The target was a nuclear transport factor 2 family protein from Planctomycetota.

Target sequence: MPLTPAQSQAFADRWYAAWNSHSIDAIMACYDERIEHSSPFIKRYNNSDDLALRGKPAVRDYFARALERNPTLRFDPMFVTTGLESVILVYRRMSGDLAAEIFFLSPEGLIARSVSHYG

Starting nanobody sequence: QVQLVESGGGLVQAGGSLRLSCAASGSDIEKAVMGWYRQAPGKQRELVAAINAGGRTYYADSVKGRFTISRDNAKNTVYLQMNSLKPGDTAVYYCNLNRDPFDPESNYWGQGTQVTVSS

Folding the sequences together gives this model.
């Protein structure tokens, strides 16, 4: 079934609340067990040619370390756009820098694939 | 190459004050998350205070109201003012610079400065 803008906004609100609470459990609740996550930093994080982190344990570790590195981390929402079964979030980080997320959602509404973008 | 040099540690009586400094080179602190961590013998390193590029601060509960983190971007230096010191504050204090919490290669540590609080 196609996503509606209301569903995309509800998903975005949950995702932002999870990150802005710094709760790794709340964050990972947004993600499917077989999540594939990529970003400009993943090759460096993996120290390999692999361009994605795969599975909840690997992605959880990555996000938890990010929260540890920045205990002041906060995302300020800007835009939400709706695809057929995907959403794009655009937000500002506390530094003023833009970031964007492309989320491909499972039928259960969980993130099955994510691609982070940084400005 | 990024270098962080802590100074200002020493021996102080309980109730006293110290001001730690961390001079950074090779990276501008203006765009970074700067943090102070401490590690007592046999204990895990713990976050004490942090300040992000936007000026938002974080303090561990054990130091709130007693410690103040600040920065001087022109001198590329971050400070930790430590008041009302207690014997439990005894530790090696480490400066940390992180340019992006999602980039593990942008996380740097100083060598540490000893703070000893006598009763």
């Amino acid at each position: 079934m196609p996503l509606t803008p209301a569903q995309s906004q509800a998903f975005a609100d949950r995702w932002y609340a999870a990150w802005n609470s710094h709760s790794i459990d709340a964050i990972m609740a947004c993600y499917d067990e077989r999540i594939e996550h990529s970003s400009p930093f993943i090759k460096r994080y993996n120290n390999s040619d692999d361009l994605a982190l795969r599975g909840k344990p690997a992605v959880r570790d990555y996000f938890a370390r990010a929260l540890e590195r920045n205990p002041t981390l906060r995302f300020d929402p800007m835009f939400v756009t709706t695809g057929l079964e995907s959403v794009i979030l655009v937000y500002r980080r506390m530094s003023g820098d833009l970031a964007a997320e492309i989320f491909f959602l499972s039928p259960e509404g969980l993130i099955a694939r994510s691609v982070s973008h940084y400005g | 190459q990024v270098q962080l040099v802590e100074s200002g540690g020493g021996l102080v009586q309980a109730g006293g004050s110290l001001r730690l400094s961390c001079a950074a080179s090779g990276s501008d602190i203006e765009k970074a998350v700067m943090g102070w961590y401490r590690q007592a013998p046999g204990k895990q390193r713990e976050l004490v205070a942090a300040i992000n590029a936007g000026g938002r601060t974080y303090y561990a509960d054990s130091v709130k109201g007693r410690f103040t983190i600040s920065r001087d971007n022109a001198k590329n230096t971050v400070y930790l003012q430590m008041n009302s010191l207690k014997p439990g504050d005894t530790a090696v204090y480490y400066c940390n610079l992180n340019r992006d919490p999602f980039d593990p290669e942008s996380n740097y540590w100083g060598q540490g400065t000893q703070v000893t609080v006598s009763s």

All structures and effects described here were predicted computationally, and none was checked by experiment.

The first design made the binder replacement N52Q, which basically pushed predicted binding downward. In CDR2, N52 had hydrogen-bonded to target T72 and rested against target T72 and M94. Glutamine kept only the M94 contact, and binder A50 and Y58 lost touch with target P71, although Y58 gained target T72. The extra methylene probably carried the amide out of hydrogen-bonding position. The starting nanobody remained the reference, the best design so far.

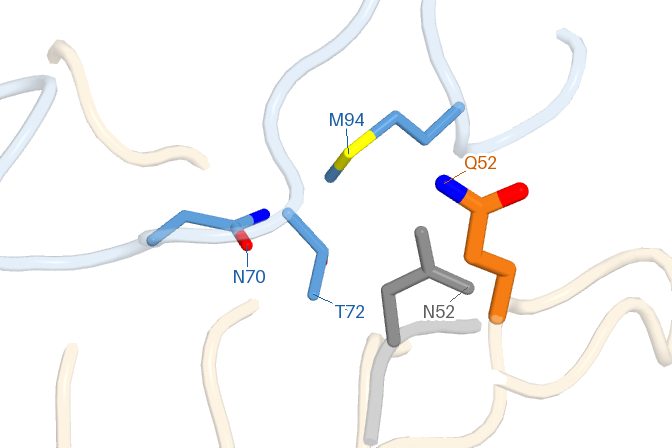
N52Q beside target N70, T72 and M94, with the old side chain gray, the new one orange and target residues blue. These views use one predicted model apiece and draw its polar contacts as dashes; the discussion ignores those that don't recur across predictions.

In comparison to the reference, the binder carrying P101I+E105D showed a large loss of predicted affinity. In CDR3, P101 had lain against target A66 and N70 and made a backbone hydrogen bond to target R69, whereas binder E105 had no stable partner. The new design could not be placed reliably on the target and was dropped. Proline restricts the backbone, so losing it may have unsettled the loop, but the two replacements were not separated.

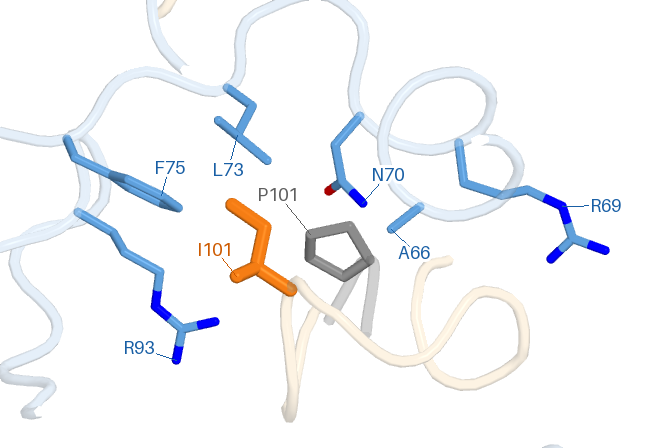
P101I with target A66, R69, N70, L73, F75 and R93.

For G54A, the predicted effect on binding was favorable. Glycine at this CDR2 position had only grazed target M94, while alanine settled against it. The added methyl group plausibly gave the methionine a little more nonpolar surface to lean on. G54A entered the reference.

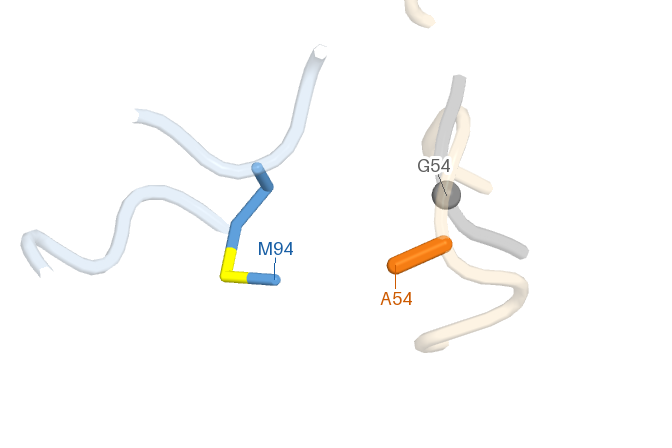
G54A beside target M94.

The bottom line on N107E was essentially unaffected binding in the prediction. This CDR3 asparagine had no lasting target contact, and glutamate merely brushed target R69, while binder A50 lost contact with target P71. Bringing opposite charges near each other did not produce a salt bridge here, and the replacement was set aside.

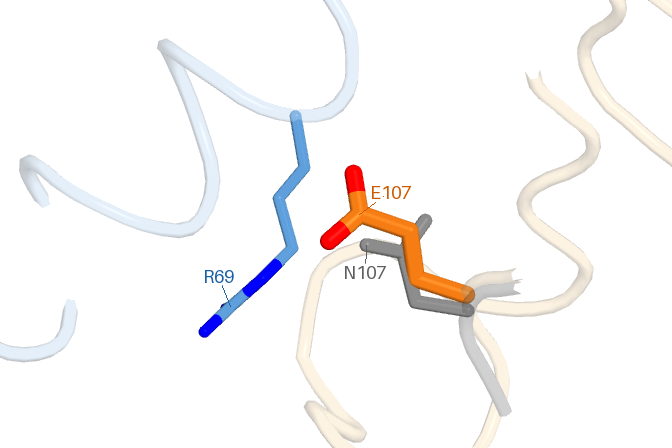
N107E beside target R69.

Basically, N52D pushed modelled binding downward. Like glutamine, aspartate kept target M94 but gave up both the hydrogen bond and the packing with target T72. A salt bridge from binder K31 to target D97 also disappeared. Aspartate matches asparagine in size but lacks its hydrogen-bond donor, so the two results suggested that this site needed an amide at just the original reach. N52 stayed.

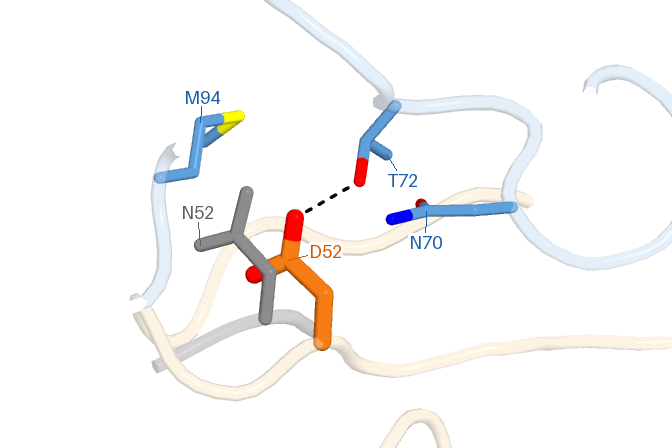
N52D with target N70, T72 and M94.

Compared with the reference, the binder carrying Y58V showed a gain in predicted affinity. The CDR2 tyrosine had rested on target P71, whereas valine met both P71 and T72. Elsewhere, binder Y37 gained a hydrogen bond to the backbone of target E68, and binder N107 reached target R69, although binder A53 and R56 let go of target S95 and T72, respectively. The compact, branched side chain may have let the nanobody seat differently against this target loop. Y58V was carried forward.

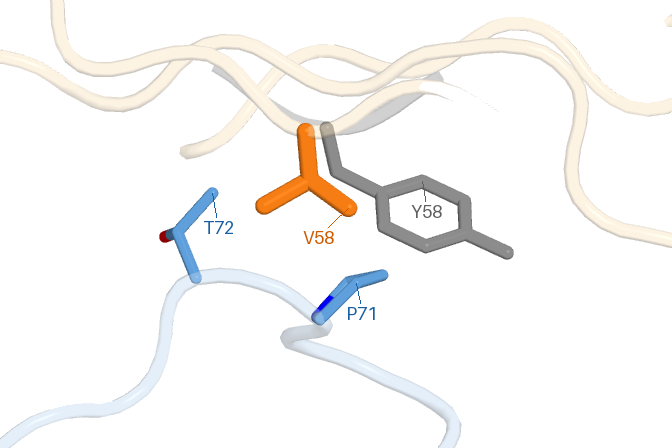
Y58V with target P71 and T72.

For D100E+N107Q, the computed effect was unfavorable. Each replacement lengthened a CDR3 side chain without changing its partners: E100 still touched target F41 and formed a salt bridge with target R93, and Q107 still lay against target R69. Binder P104 gained target R69, while binder F102 lost target Y118. These small shifts did not clearly explain the decline, and neither replacement was kept.

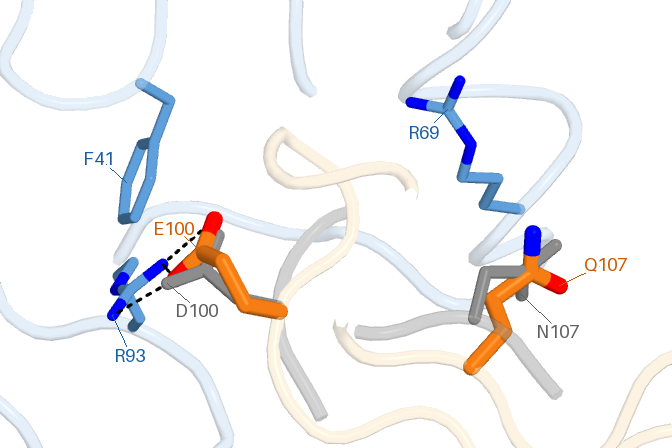
D100E+N107Q with target F41, R69 and R93.

The bottom line on A54P+E105Y was little change in predicted binding. Proline rested against target M94, which alanine only skimmed in the model of the current reference. Tyrosine took over the contact that binder E105 now made with target R44, and binder F102 lost target Y118. Both positions seemed to tolerate different side chains, though offsetting effects were possible. The reference stood.

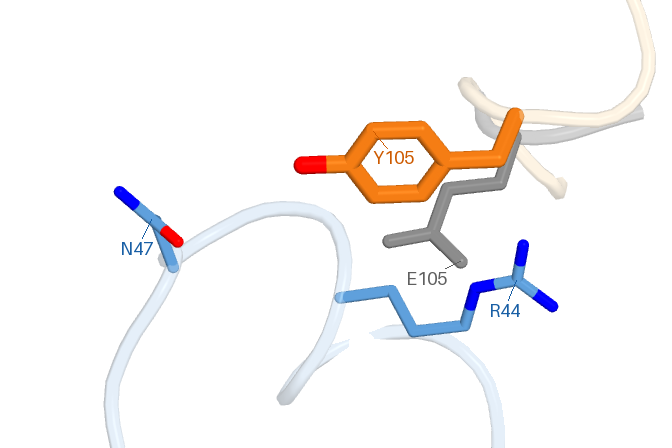
E105Y with target R44 and N47.

In essence, N98Q+D100S+E105Y+N107R moved expected binding downward. Binder Q98 and Y105 preserved contacts with target R69 and R44, respectively, but S100 lost the salt bridge to target R93 and scarcely reached target F41. Binder R107 put a positive charge against the equally positive target R69, and the hydrogen bond from binder Y37 to target E68 vanished. Charge repulsion and thinner packing were both plausible causes, and the whole set was discarded.

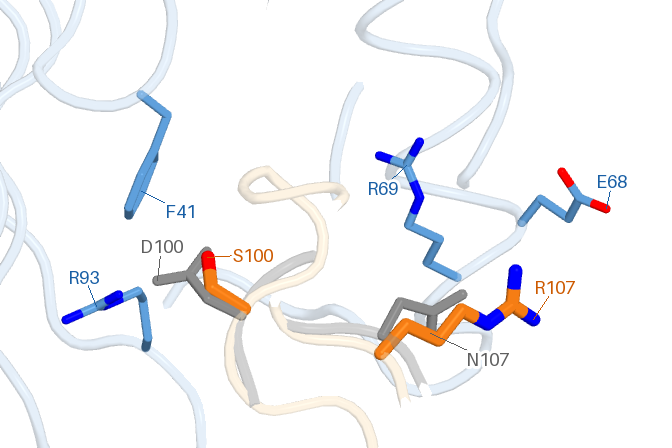
N107R and D100S with target F41, E68, R69 and R93.

Relative to the reference, the binder carrying R99Y+D100N+E105R+N107E showed a gain in computed affinity. Where binder R99 had lacked a steady partner, Y99 made a backbone hydrogen bond to target R93. Binder N100 kept target F41 but gave up the salt bridge to R93, and binder R105 no longer packed against target R44. Binder E107 now formed a salt bridge with target R69, which binder P104 also touched. The new polar contacts may have outweighed the lost one, but no single replacement could take the credit, particularly as N107E alone had been neutral in an earlier background. All four entered the reference.

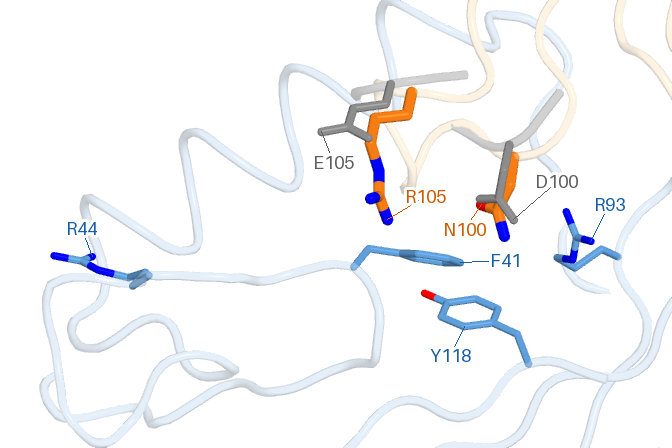
D100N and E105R with target F41, R44, R93 and Y118.

For I51T+N98V, the prediction was favorable. Position 51 in CDR2 stayed at the fringe of target T72, and position 98 in CDR3 stayed against target R69. Nearby, binder A54 closed onto target M94 and binder R56 onto target T72. Valine may have suited the nonpolar stem of the arginine, or threonine may have subtly repositioned CDR2; the contacts could not distinguish these readings. Both replacements were retained.

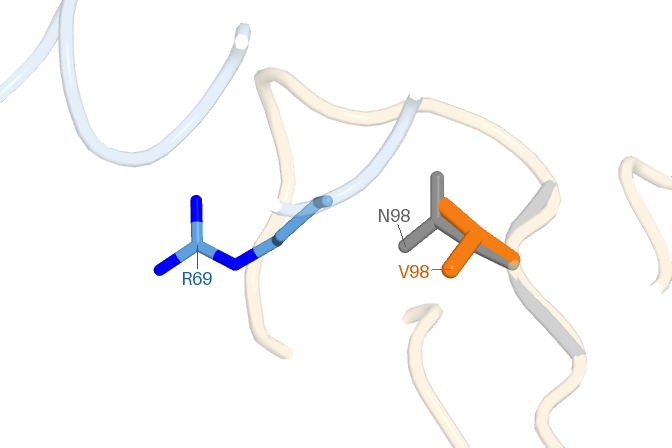
N98V beside target R69.

The bottom line on A54G+P101L+F102L+P104I was far poorer predicted binding. In the reference, binder F102 filled a largely aromatic pocket formed by target W19, F41, Y62, F63, A66, L73 and F75, with a backbone hydrogen bond to Y62. This design removed that ring, two nearby prolines and the methyl group facing target M94, and it yielded no trustworthy bound arrangement. A looser loop and an underfilled pocket were reasonable suspects. Nothing was carried forward.

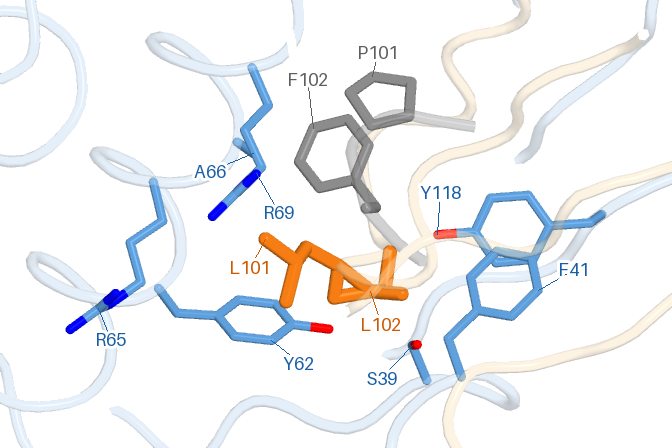
F102L and P101L with target S39, F41, Y62, R65, A66, R69 and Y118.

Basically, V33T+T51I+N100D+P101L pushed predicted binding sharply downward. Binder T33 in CDR1 added a hydrogen bond to target N70, D100 restored the salt bridge to target R93, and I51 still only grazed target T72. However, binder L101 traded target N70 for L73, binder Y99 and F102 both lost their backbone hydrogen bonds, and binder A54 left target M94. The pattern was consistent with a distorted CDR3, for which new polar contacts could not compensate. The reference was unchanged.

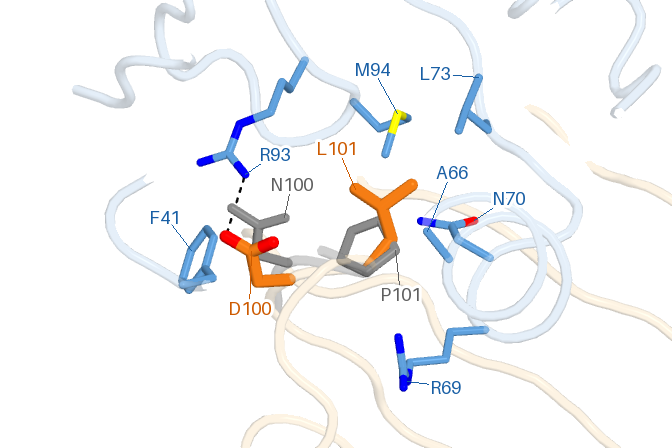
P101L and N100D with target F41, A66, R69, N70, L73, R93 and M94.

Against the reference, the binder carrying N96S+D103W showed a loss of modelled affinity. In CDR3, serine gave up a faint contact with target R69. Tryptophan lay against target F41 as aspartate had, but binder F102 lost F41 and picked up target Y118. The bulky indole may have nudged its neighbor within the pocket, although it was not tried alone. The pair was dropped.

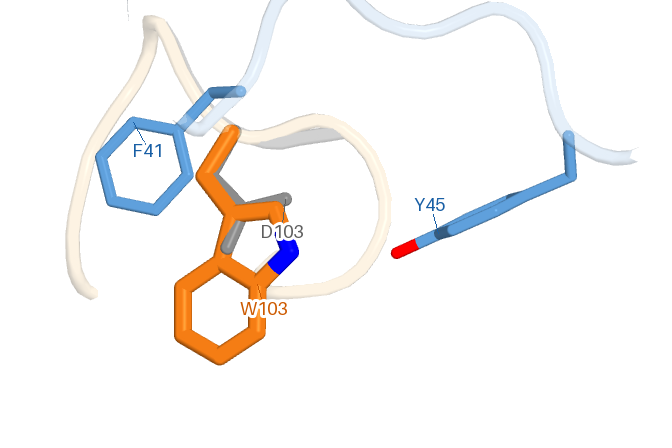
D103W with target F41 and Y45.

For N100Y+F102I, the predicted effect was strongly unfavorable. Binder N100 had touched target F41 beside the pocket holding binder F102, but the new design gave no dependable complex from which to read contacts. Branched isoleucine probably could not stand in for a flat ring, and tyrosine may have crowded the rim. Neither was adopted.

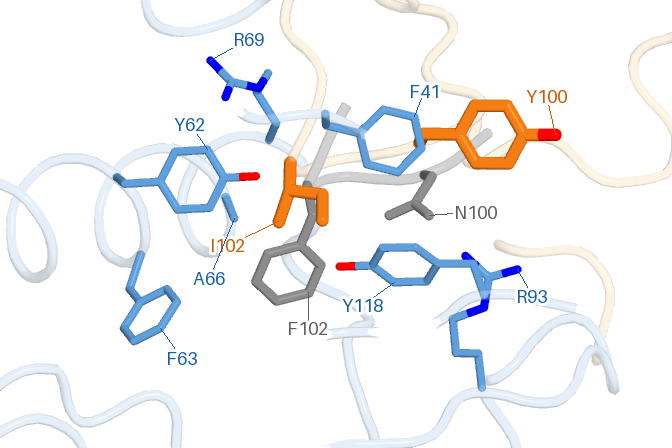
F102I and N100Y with target F41, Y62, F63, A66, R69, R93 and Y118.

The bottom line on N100K was poorer computed binding. Lysine still met target F41, but the backbone hydrogen bond from binder Y99 to target R93 was lost, even as binder Y37 regained its bond to target E68. A long, positive side chain was probably ill suited to a site so near target R93. N100 stayed.

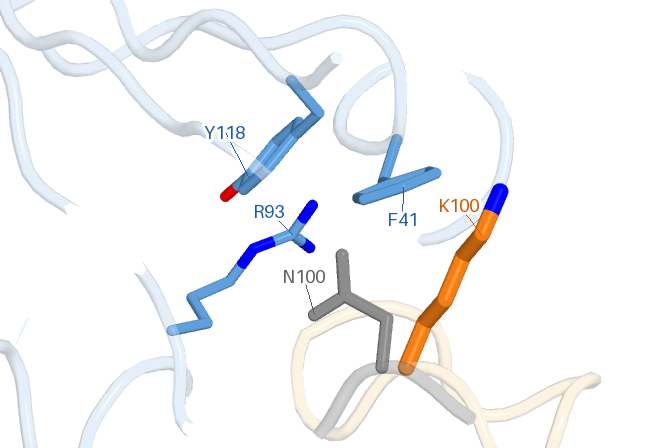
N100K with target F41, R93 and Y118.

The best design overall carried I51T+G54A+Y58V+N98V+R99Y+D100N+E105R+N107E. It was predicted to bind far better than the starting nanobody, with a confidently modelled interface.

Final sequence: QVQLVESGGGLVQAGGSLRLSCAASGSDIEKAVMGWYRQAPGKQRELVAATNAAGRTVYADSVKGRFTISRDNAKNTVYLQMNSLKPGDTAVYYCNLVYNPFDPRSEYWGQGTQVTVSS

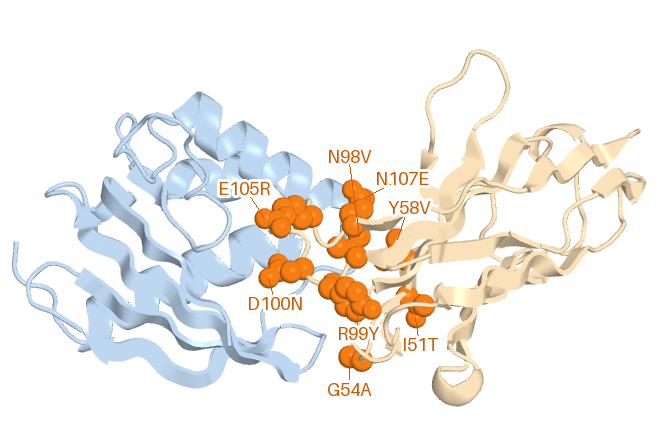
The whole final complex, with the target pale blue, the binder pale orange and side chains that differ from the start as orange spheres.

Taken together, the predictions favored a binder anchored by CDR3, with phenylalanine at 102 in the target's aromatic pocket and proline at 101 beside it. Every design that replaced either fared far worse, though always with other replacements present. Around this anchor, they favored a compact polar residue at 100 against target F41, tyrosine at 99 with its backbone bond to target R93, and valine at 98 and glutamate at 107 against target R69, all supported as parts of combinations. In CDR2, single replacements pointed to asparagine at 52 for target T72, a small nonpolar residue at 54 for target M94, and valine at 58 for target P71 and T72. The predictions argued against lengthening or charging the side chain at 52 and against lysine at 100. Less directly, they also discouraged a bulky residue at 103 and a positive charge at 107 facing target R69.